A tryptophan sits on one of the strands of our target site, among methionines, leucines and the residues of a nearby loop. The site belongs to the immunity protein Imm1 from Streptomyces, and the binder is a nanobody of 119 residues.

The target sequence, which may be a single domain of the protein: MIESWVLSDATAPMSPGAVVATLRTRIGGGQCETWLTSSSGRSLAIVSNTERAMVMLLDGAGDPGEHAVDPGAEGRSGGFVLANGQSDEYPDEDTVPLAEAFRIVAHIFAAGSPPADAAWAVDRAS

The starting nanobody: QVQLVESGGGLVQAGGSLRLSCAASGYTESIKSMGWYRQAPGKERELVAGIYMNSSVTYYADSVKGRFTISRDNAKNTVYLQMNSLKPEDTAVYYCAALVLRNGVVLYWGQGTQVTVSS

A model of the two together, with the target as the first chain:
């Protein structure tokens, strides 16, 4: 069975070939927080300030998950506006450039995991 | 801050049922999902079931699929875990958890409620 993904705030499945274009359109339209859920119960969250994004991959509801990182990035960036109007700041090392976020998400859709060359952190307590 | 209050634990015979409740208070609008973890003596805490606050999507550990059902009541900011067909290996302290996104990811915990399943 191929893992499929749907937007959590929509009723229709997202085409595997359309994910980056959908994200770009949403972000350009001011919907900067995107949640996707998969047929296997996983979740993918993308929160963007238009230049960078926080990308989280969760095994399921209640899991703190894992996220993309940008090692060596120093500083903090704001402007990550969530759907409820909350404006977040994140360390730059816990986000990636928007193009990298798109590359990561596309690879997860295609292969089920982040690219091998993407820097990644596991947030689950161990 | 988010506060979580669990209830509903207890002693039950194998094959029996229990229903756990977890009420959330504080800035609940930042909660993205809620769930139940459990920890048996000498074992690591494990995620058992979860539910997103803004959809009907749920998660279940393989060991509880078909036996446990998570649900929520948004008006009360409360999640429930219906536990059926209980087995001795379900014996653990059950913790409510809330995943909050607010300048980062934070997992808030309740104090735990004991579930004991006798054979």

Residues are numbered sequentially along each chain, without an antibody numbering scheme. Every structure and binding outcome here is computed, and none is measured. Each candidate is made from, and compared with, the best design so far, called the parent sequence.

The binder's N54, in CDR2, starts with no lasting contact with the target. How does N54E rate for binding? Harmful, most likely. The glutamate finds no partner either, and several CDR3 contacts disappear. It may be unwelcome charge near an acidic target, but nothing local explains the loss.

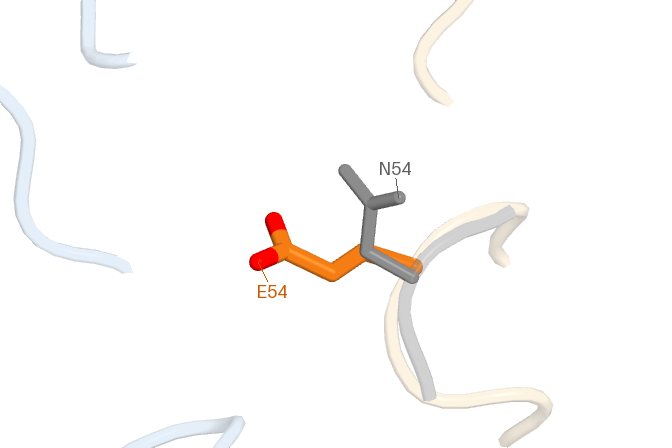
The binder's N54E, with the old side chain in gray and the new one in orange; target residues would be blue, but none is near enough to draw. Only one of the repeated predictions is pictured each time, with dashes for its possible hydrogen bonds; the text follows the consensus of the predictions, so the two can differ.

In CDR1, the binder's S30 hydrogen-bonds to the target's Q86. Does S30H leave affinity intact? No, predicted affinity drops sharply. The complex cannot be modelled reliably, so we can only infer that a ring is too bulky to take over the small hydroxyl's job.

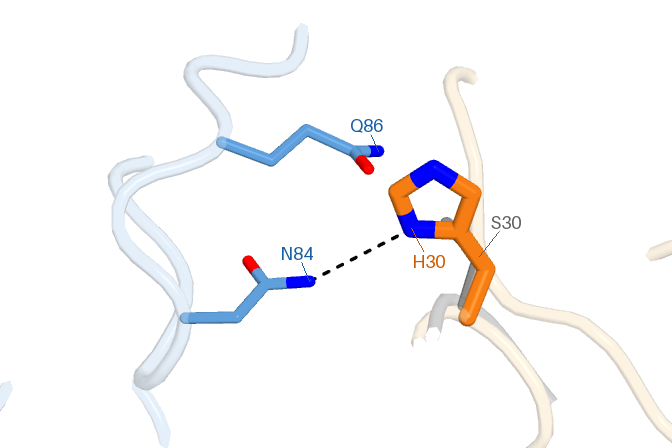
The binder's S30H beside the target's N84 and Q86.

The binder's E29 makes a backbone hydrogen bond to the target's N84, while its Y52 lies against the target's W35, S43 and A61 and hydrogen-bonds to S43. Up, down or flat: where does E29H+Y52I send binding? Far down, in the prediction. H29 keeps the backbone bond, but I52 reaches only A61. Losing cover over the tryptophan is a plausible cost, though the edits are not tested separately.

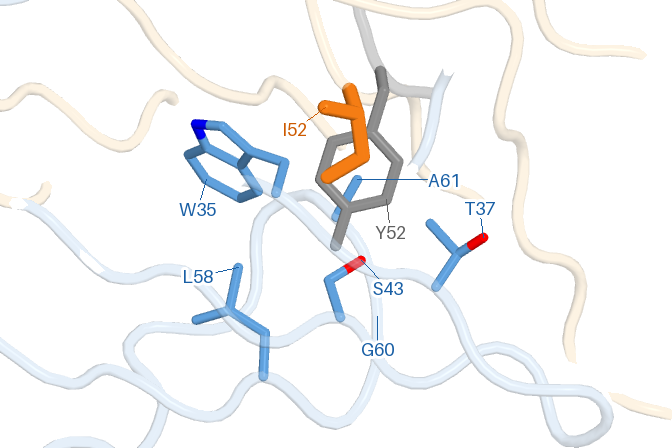
The binder's Y52I with the target's W35, T37, S43, L58, G60 and A61.

The binder's S33 rests against the target's A61 and hydrogen-bonds to the backbone of G62. True or false: S33R would boost affinity. False; predicted affinity falls steeply, and no dependable binding mode emerges. Serine sits close to the target's main chain here, probably leaving too little room for arginine.

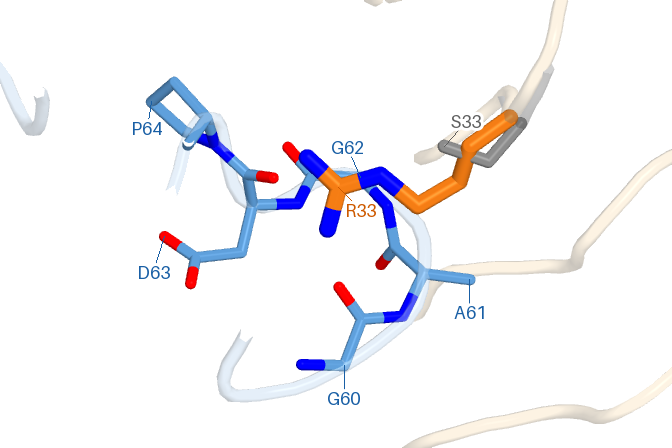
The binder's S33R, overlaid on the parent's pose, beside the target's G60 to P64.

In CDR3, the binder's V105 touches the target's M56. How would you characterise V105L? Favourable: modelled binding improves. L105 still meets M56, and its extra reach may fit that greasy surface better. The contacts alone don't explain the gain, since a couple are lost elsewhere. V105L joins the parent sequence.

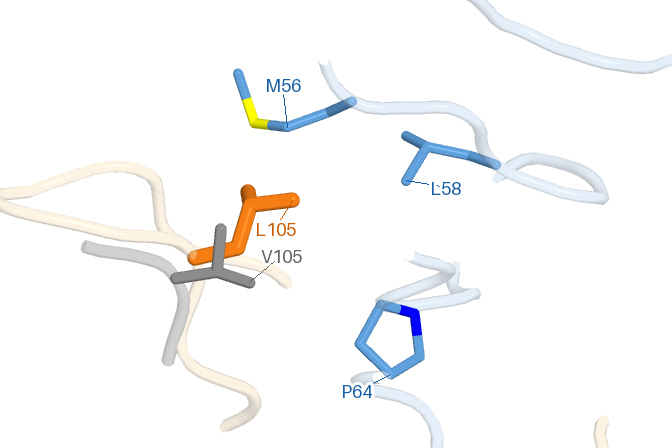
The binder's V105L near the target's M56, L58 and P64.

The binder's L99 and L107 both lean on the target's P64. How does L99T+L107P rate? Very harmful, most likely, with no trustworthy complex predicted. Threonine offers less nonpolar surface and proline restricts the backbone, so either could undermine the base of CDR3.

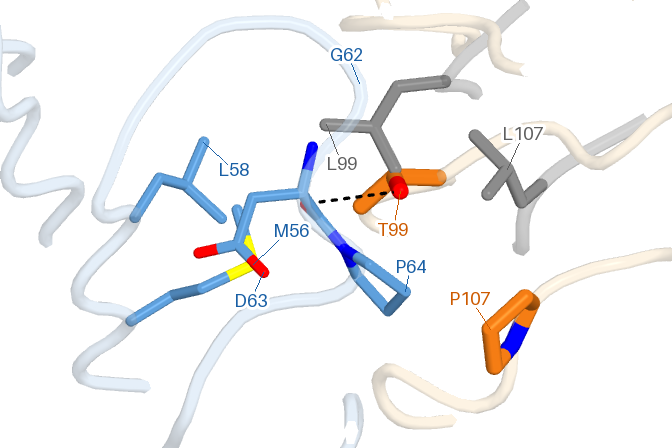
The binder's L99T+L107P with the target's M56, L58, G62, D63 and P64.

The binder's K32 forms a salt bridge with the target's E33 and lies along its W35, and the binder's V57 touches the target's T37. Does affinity survive K32F+V57L? No, it is predicted to drop a long way. F32 meets W35 and L58, and L57 still touches T37, but the salt bridge is gone. Lysine offers both a greasy stem and a charged tip, and phenylalanine can replace only the stem. That is the likelier cause, although V57L may contribute.

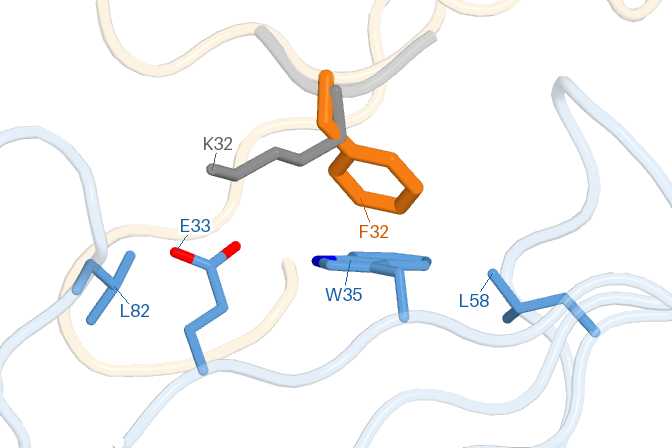
The binder's K32F among the target's E33, W35, L58 and L82.

The binder's S33 and L107 both meet the same target loop, at A61 and G62 and at P64 respectively. Up, down or flat for S33I+L107P? Down, by a wide predicted margin. The nanobody settles in a shifted position, where I33 only grazes the loop and P107 has no consistent partner. Both edits seem to loosen the hold on this loop, and their shares are unclear.

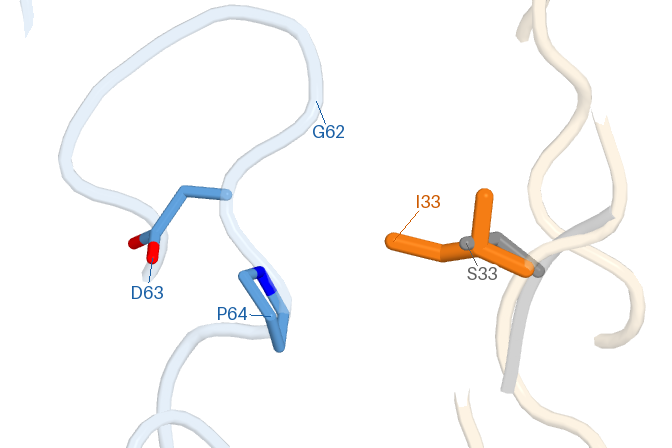
The binder's S33I beside the target's G62, D63 and P64, with the parent overlaid on the candidate's pose.

Now take L99T alone, replacing a binder leucine that touches the target's P64. True or false: it would raise affinity. False; expected affinity goes far down, and the model cannot place the binder with confidence. This edit is damaging without the proline, which suggests that position 99 needs leucine's longer, nonpolar side chain.

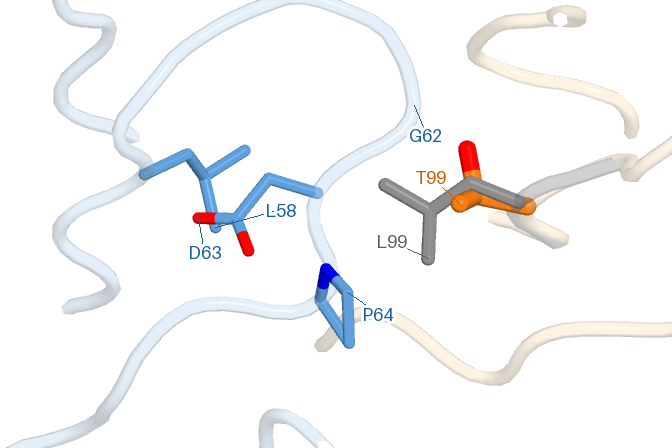
The binder's L99T, overlaid on the parent's pose, near the target's L58, G62, D63 and P64.

The binder's E29 holds the target's N84 through its backbone, and its L107 rests on the target's P64. What is the effect of E29S+L107P? Strongly unfavourable: predicted binding suffers. S29 keeps the bond, as a backbone interaction allows, while P107 lets go of P64. A few contacts form elsewhere, but the binder's Y52 leaves the target's W35 and CDR3 loses contacts with the target's Q86 and D88. Proline is the stronger suspect, though it is never tried alone.

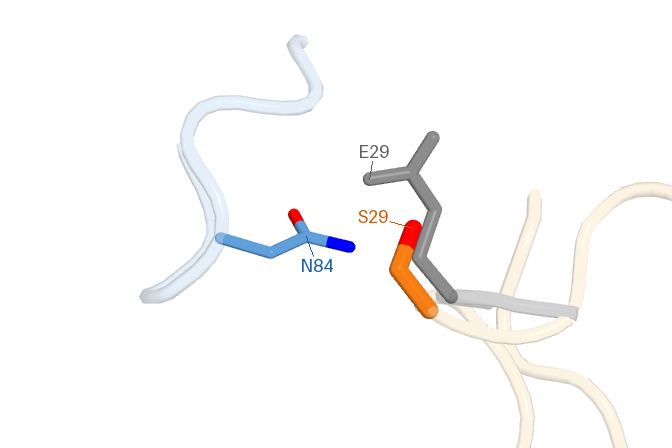
The binder's E29S next to the target's N84.

S33I by itself removes the binder serine that bonds to the backbone of the target's G62. How does it rate? Very harmful, most likely. I33 touches the target's A61 but has no hydroxyl for that bond, and the binder's framework residue L47 loses the target's G62 and D63. Taken with the arginine result, this points to a spot that needs something small and polar.

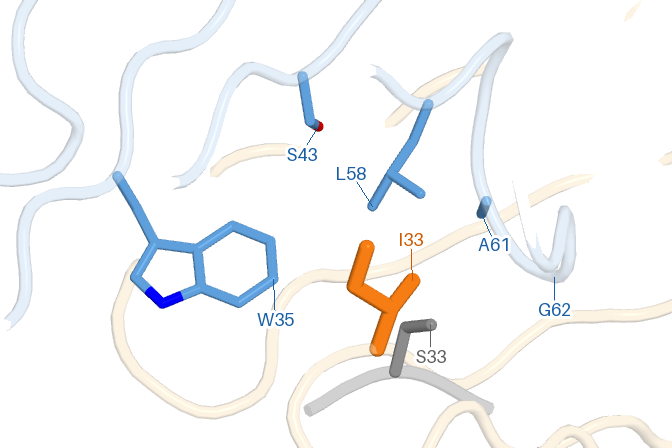
The binder's S33I with the target's W35, S43, L58, A61 and G62.

The binder's Y52 covers the target's W35 and A61 and hydrogen-bonds to S43. Its N103 touches the target's D88 and makes backbone-mediated bonds to D88 and E89. Does Y52M+N103G leave affinity intact? Yes, predicted affinity is about the same. M52 keeps W35 and A61, G103 keeps only the backbone bond to D88, and the binder's L105 gains the target's W35 and L58. Gains may be offsetting losses, and the parent sequence stays as it is.

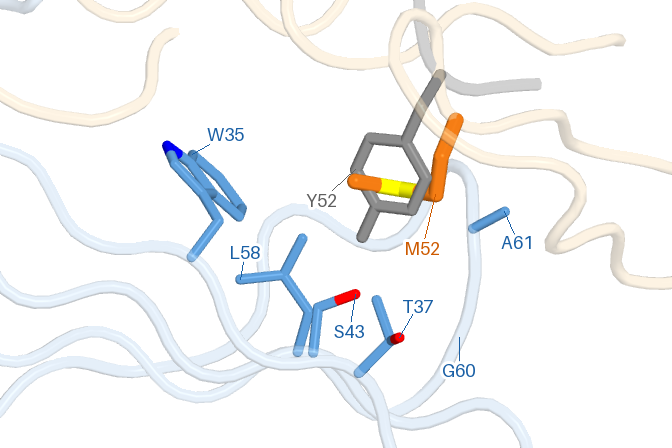
The binder's Y52M, from Y52M+N103G, with the target's W35, T37, S43, L58, G60 and A61.

Y52M+L107Y changes that same binder tyrosine along with the leucine on the target's P64. Up, down or flat? Up, according to the prediction. M52 spans the target's W35, L58 and A61, while Y107 keeps P64 and hydrogen-bonds to the backbone of G62, a bond the binder's Y37 gives up. Flexible methionine seems to suit the nonpolar patch, and tyrosine offers the loop both a ring and a hydroxyl. Neither can take sole credit, and both enter the parent sequence.

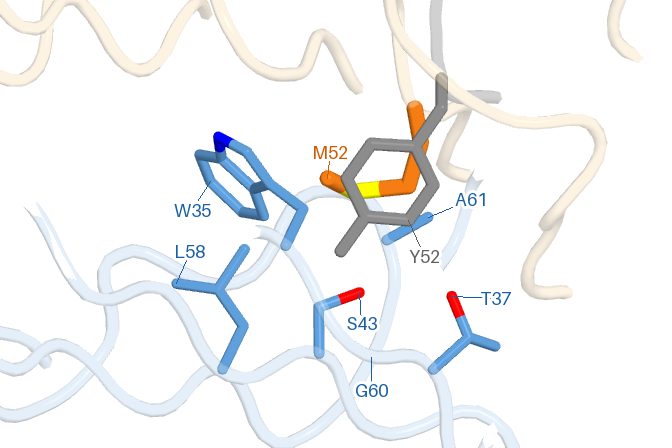
The binder's Y52M, from Y52M+L107Y, with the target's W35, T37, S43, L58, G60 and A61.

The binder's L101 nestles against the target's M54, L82 and Y90, and both its backbone and the neighbouring R102 hydrogen-bond to the target's Q86. True or false: L101I+R102P would strengthen binding. False; predicted affinity plunges, and no credible complex is found. Isoleucine branches closer to the backbone, and proline removes arginine's donors while constraining the loop, so either might spoil the fit.

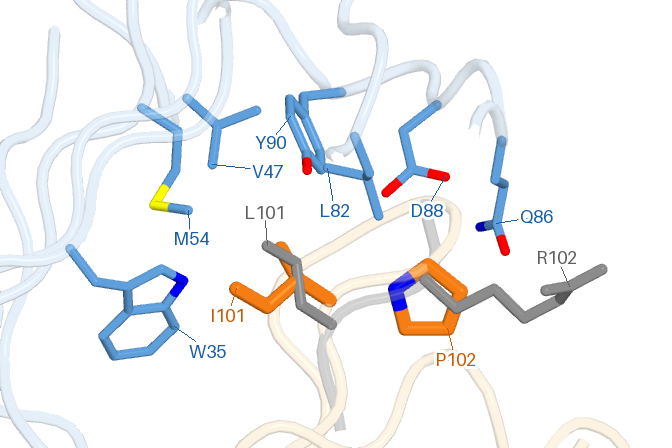
The binder's L101I+R102P with the target's W35, V47, M54, L82, Q86, D88 and Y90.

The binder's G35 only brushes the target's G62, and its L105 now lies against the target's M54, M56 and H67. How would you characterise G35Q+L105I? Very unfavourable: modelled binding suffers. I105 keeps the same partners and Q35 bonds to the backbone of the target's A61, but the binder's S33 loses its bond to G62 and its L101 loses the target's Y90. A side chain in place of glycine may crowd the loop, though isoleucine cannot be cleared.

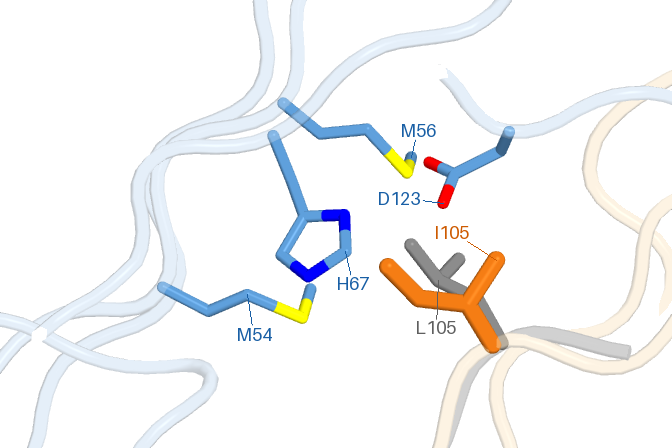
The binder's L105I near the target's M54, M56, H67 and D123.

G35E+Y107T replaces that same binder glycine, plus the tyrosine that holds the target's G62 and P64. How does it rate? Very harmful, most likely, and the predicted arrangement is too uncertain to read. Glutamate would bring bulk and negative charge near the target's D63, while threonine is probably too short to do the tyrosine's work.

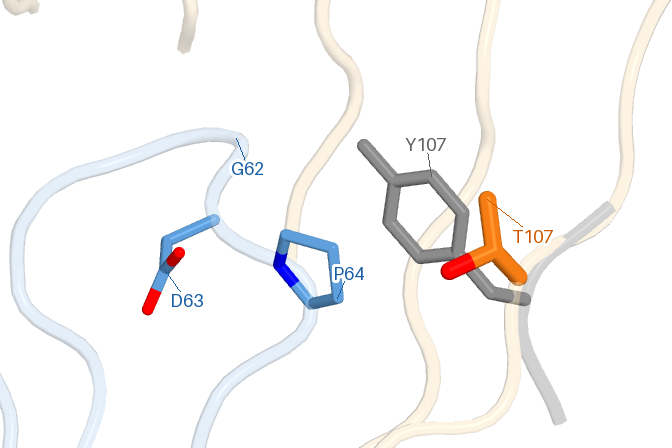
The binder's Y107T, overlaid on the parent's pose, beside the target's G62, D63 and P64.

The binder's R102 bonds to the target's Q86, and its Y107 engages the target's G62 and P64. Does R102K+Y107H preserve affinity? No, computed affinity drops heavily. K102 makes only glancing contact with the target's Q86 and D88, and H107 keeps P64 but misses G62. Both swaps look conservative, yet each shorter side chain gives up a hydrogen bond, which may account for the loss.

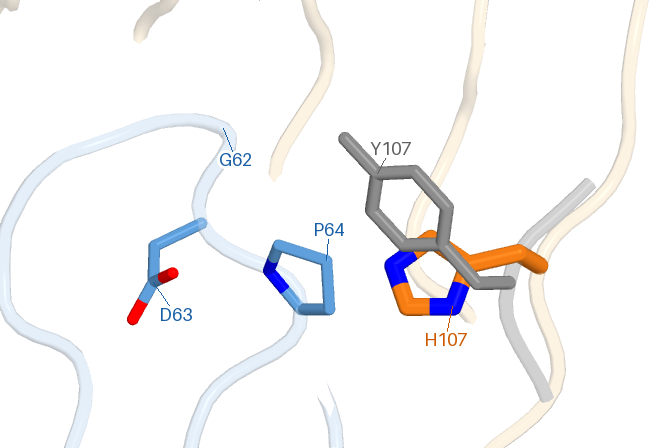
The binder's Y107H beside the target's G62, D63 and P64.

The binder's L101 and L105 together cover the target's M54, M56, H67, L82 and Y90. Up, down or flat for L101N+L105N? Far down, as modelled. The nanobody adopts a different pose, with neither asparagine keeping hold of the target. Asparagine is close to leucine in size, so its polarity is the likely problem on this largely greasy surface.

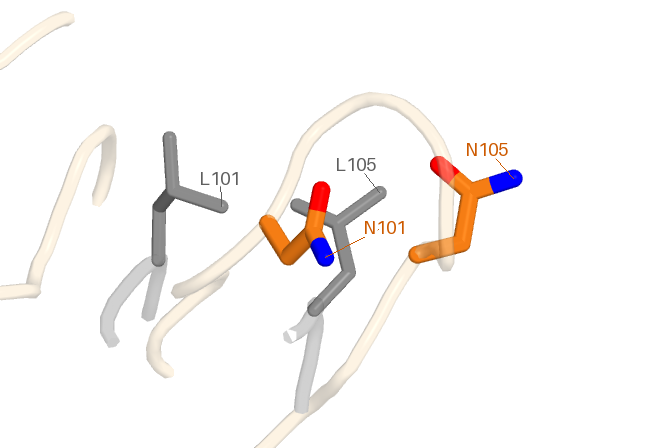
The binder's L101N+L105N, with the parent overlaid on the candidate's pose and no target residue near enough to draw.

The best design overall carries Y52M+V105L+L107Y. It is predicted to bind far better than the starting nanobody, with a confidently modelled interface.

Its sequence: QVQLVESGGGLVQAGGSLRLSCAASGYTESIKSMGWYRQAPGKERELVAGIMMNSSVTYYADSVKGRFTISRDNAKNTVYLQMNSLKPEDTAVYYCAALVLRNGLVYYWGQGTQVTVSS

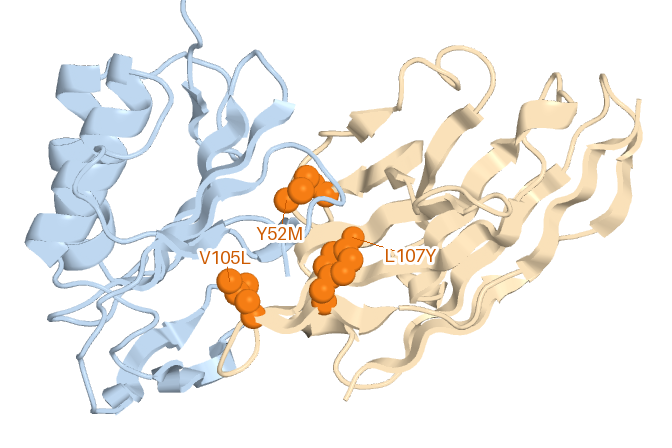
The whole final complex, with the target in pale blue, the binder in pale orange and the side chains that differ from the start as orange spheres.

So what does this target want? The predictions favor nonpolar side chains over its exposed strands. In the binder, that means leucine at 99 against the target's M56 and L58, leucine at 101 against M54, L82 and Y90, and leucine at 105 against M54, M56 and H67. Methionine at 52 covers the target's W35, L58 and A61, and is favored together with tyrosine at 107, which holds G62 and P64.

Around that core, the predictions favor keeping specific polar partners: the binder's K32 for the target's E33, its S30 and R102 for the target's Q86, and its S33 for the backbone of the target's G62. The binder's position 35 looks safest as glycine.

The clearest things to avoid in the binder are bulk at 30 or 33, threonine at 99 and glutamate at 54. Proline in CDR3 and asparagine in place of its leucines also look risky, although that evidence comes only from paired edits.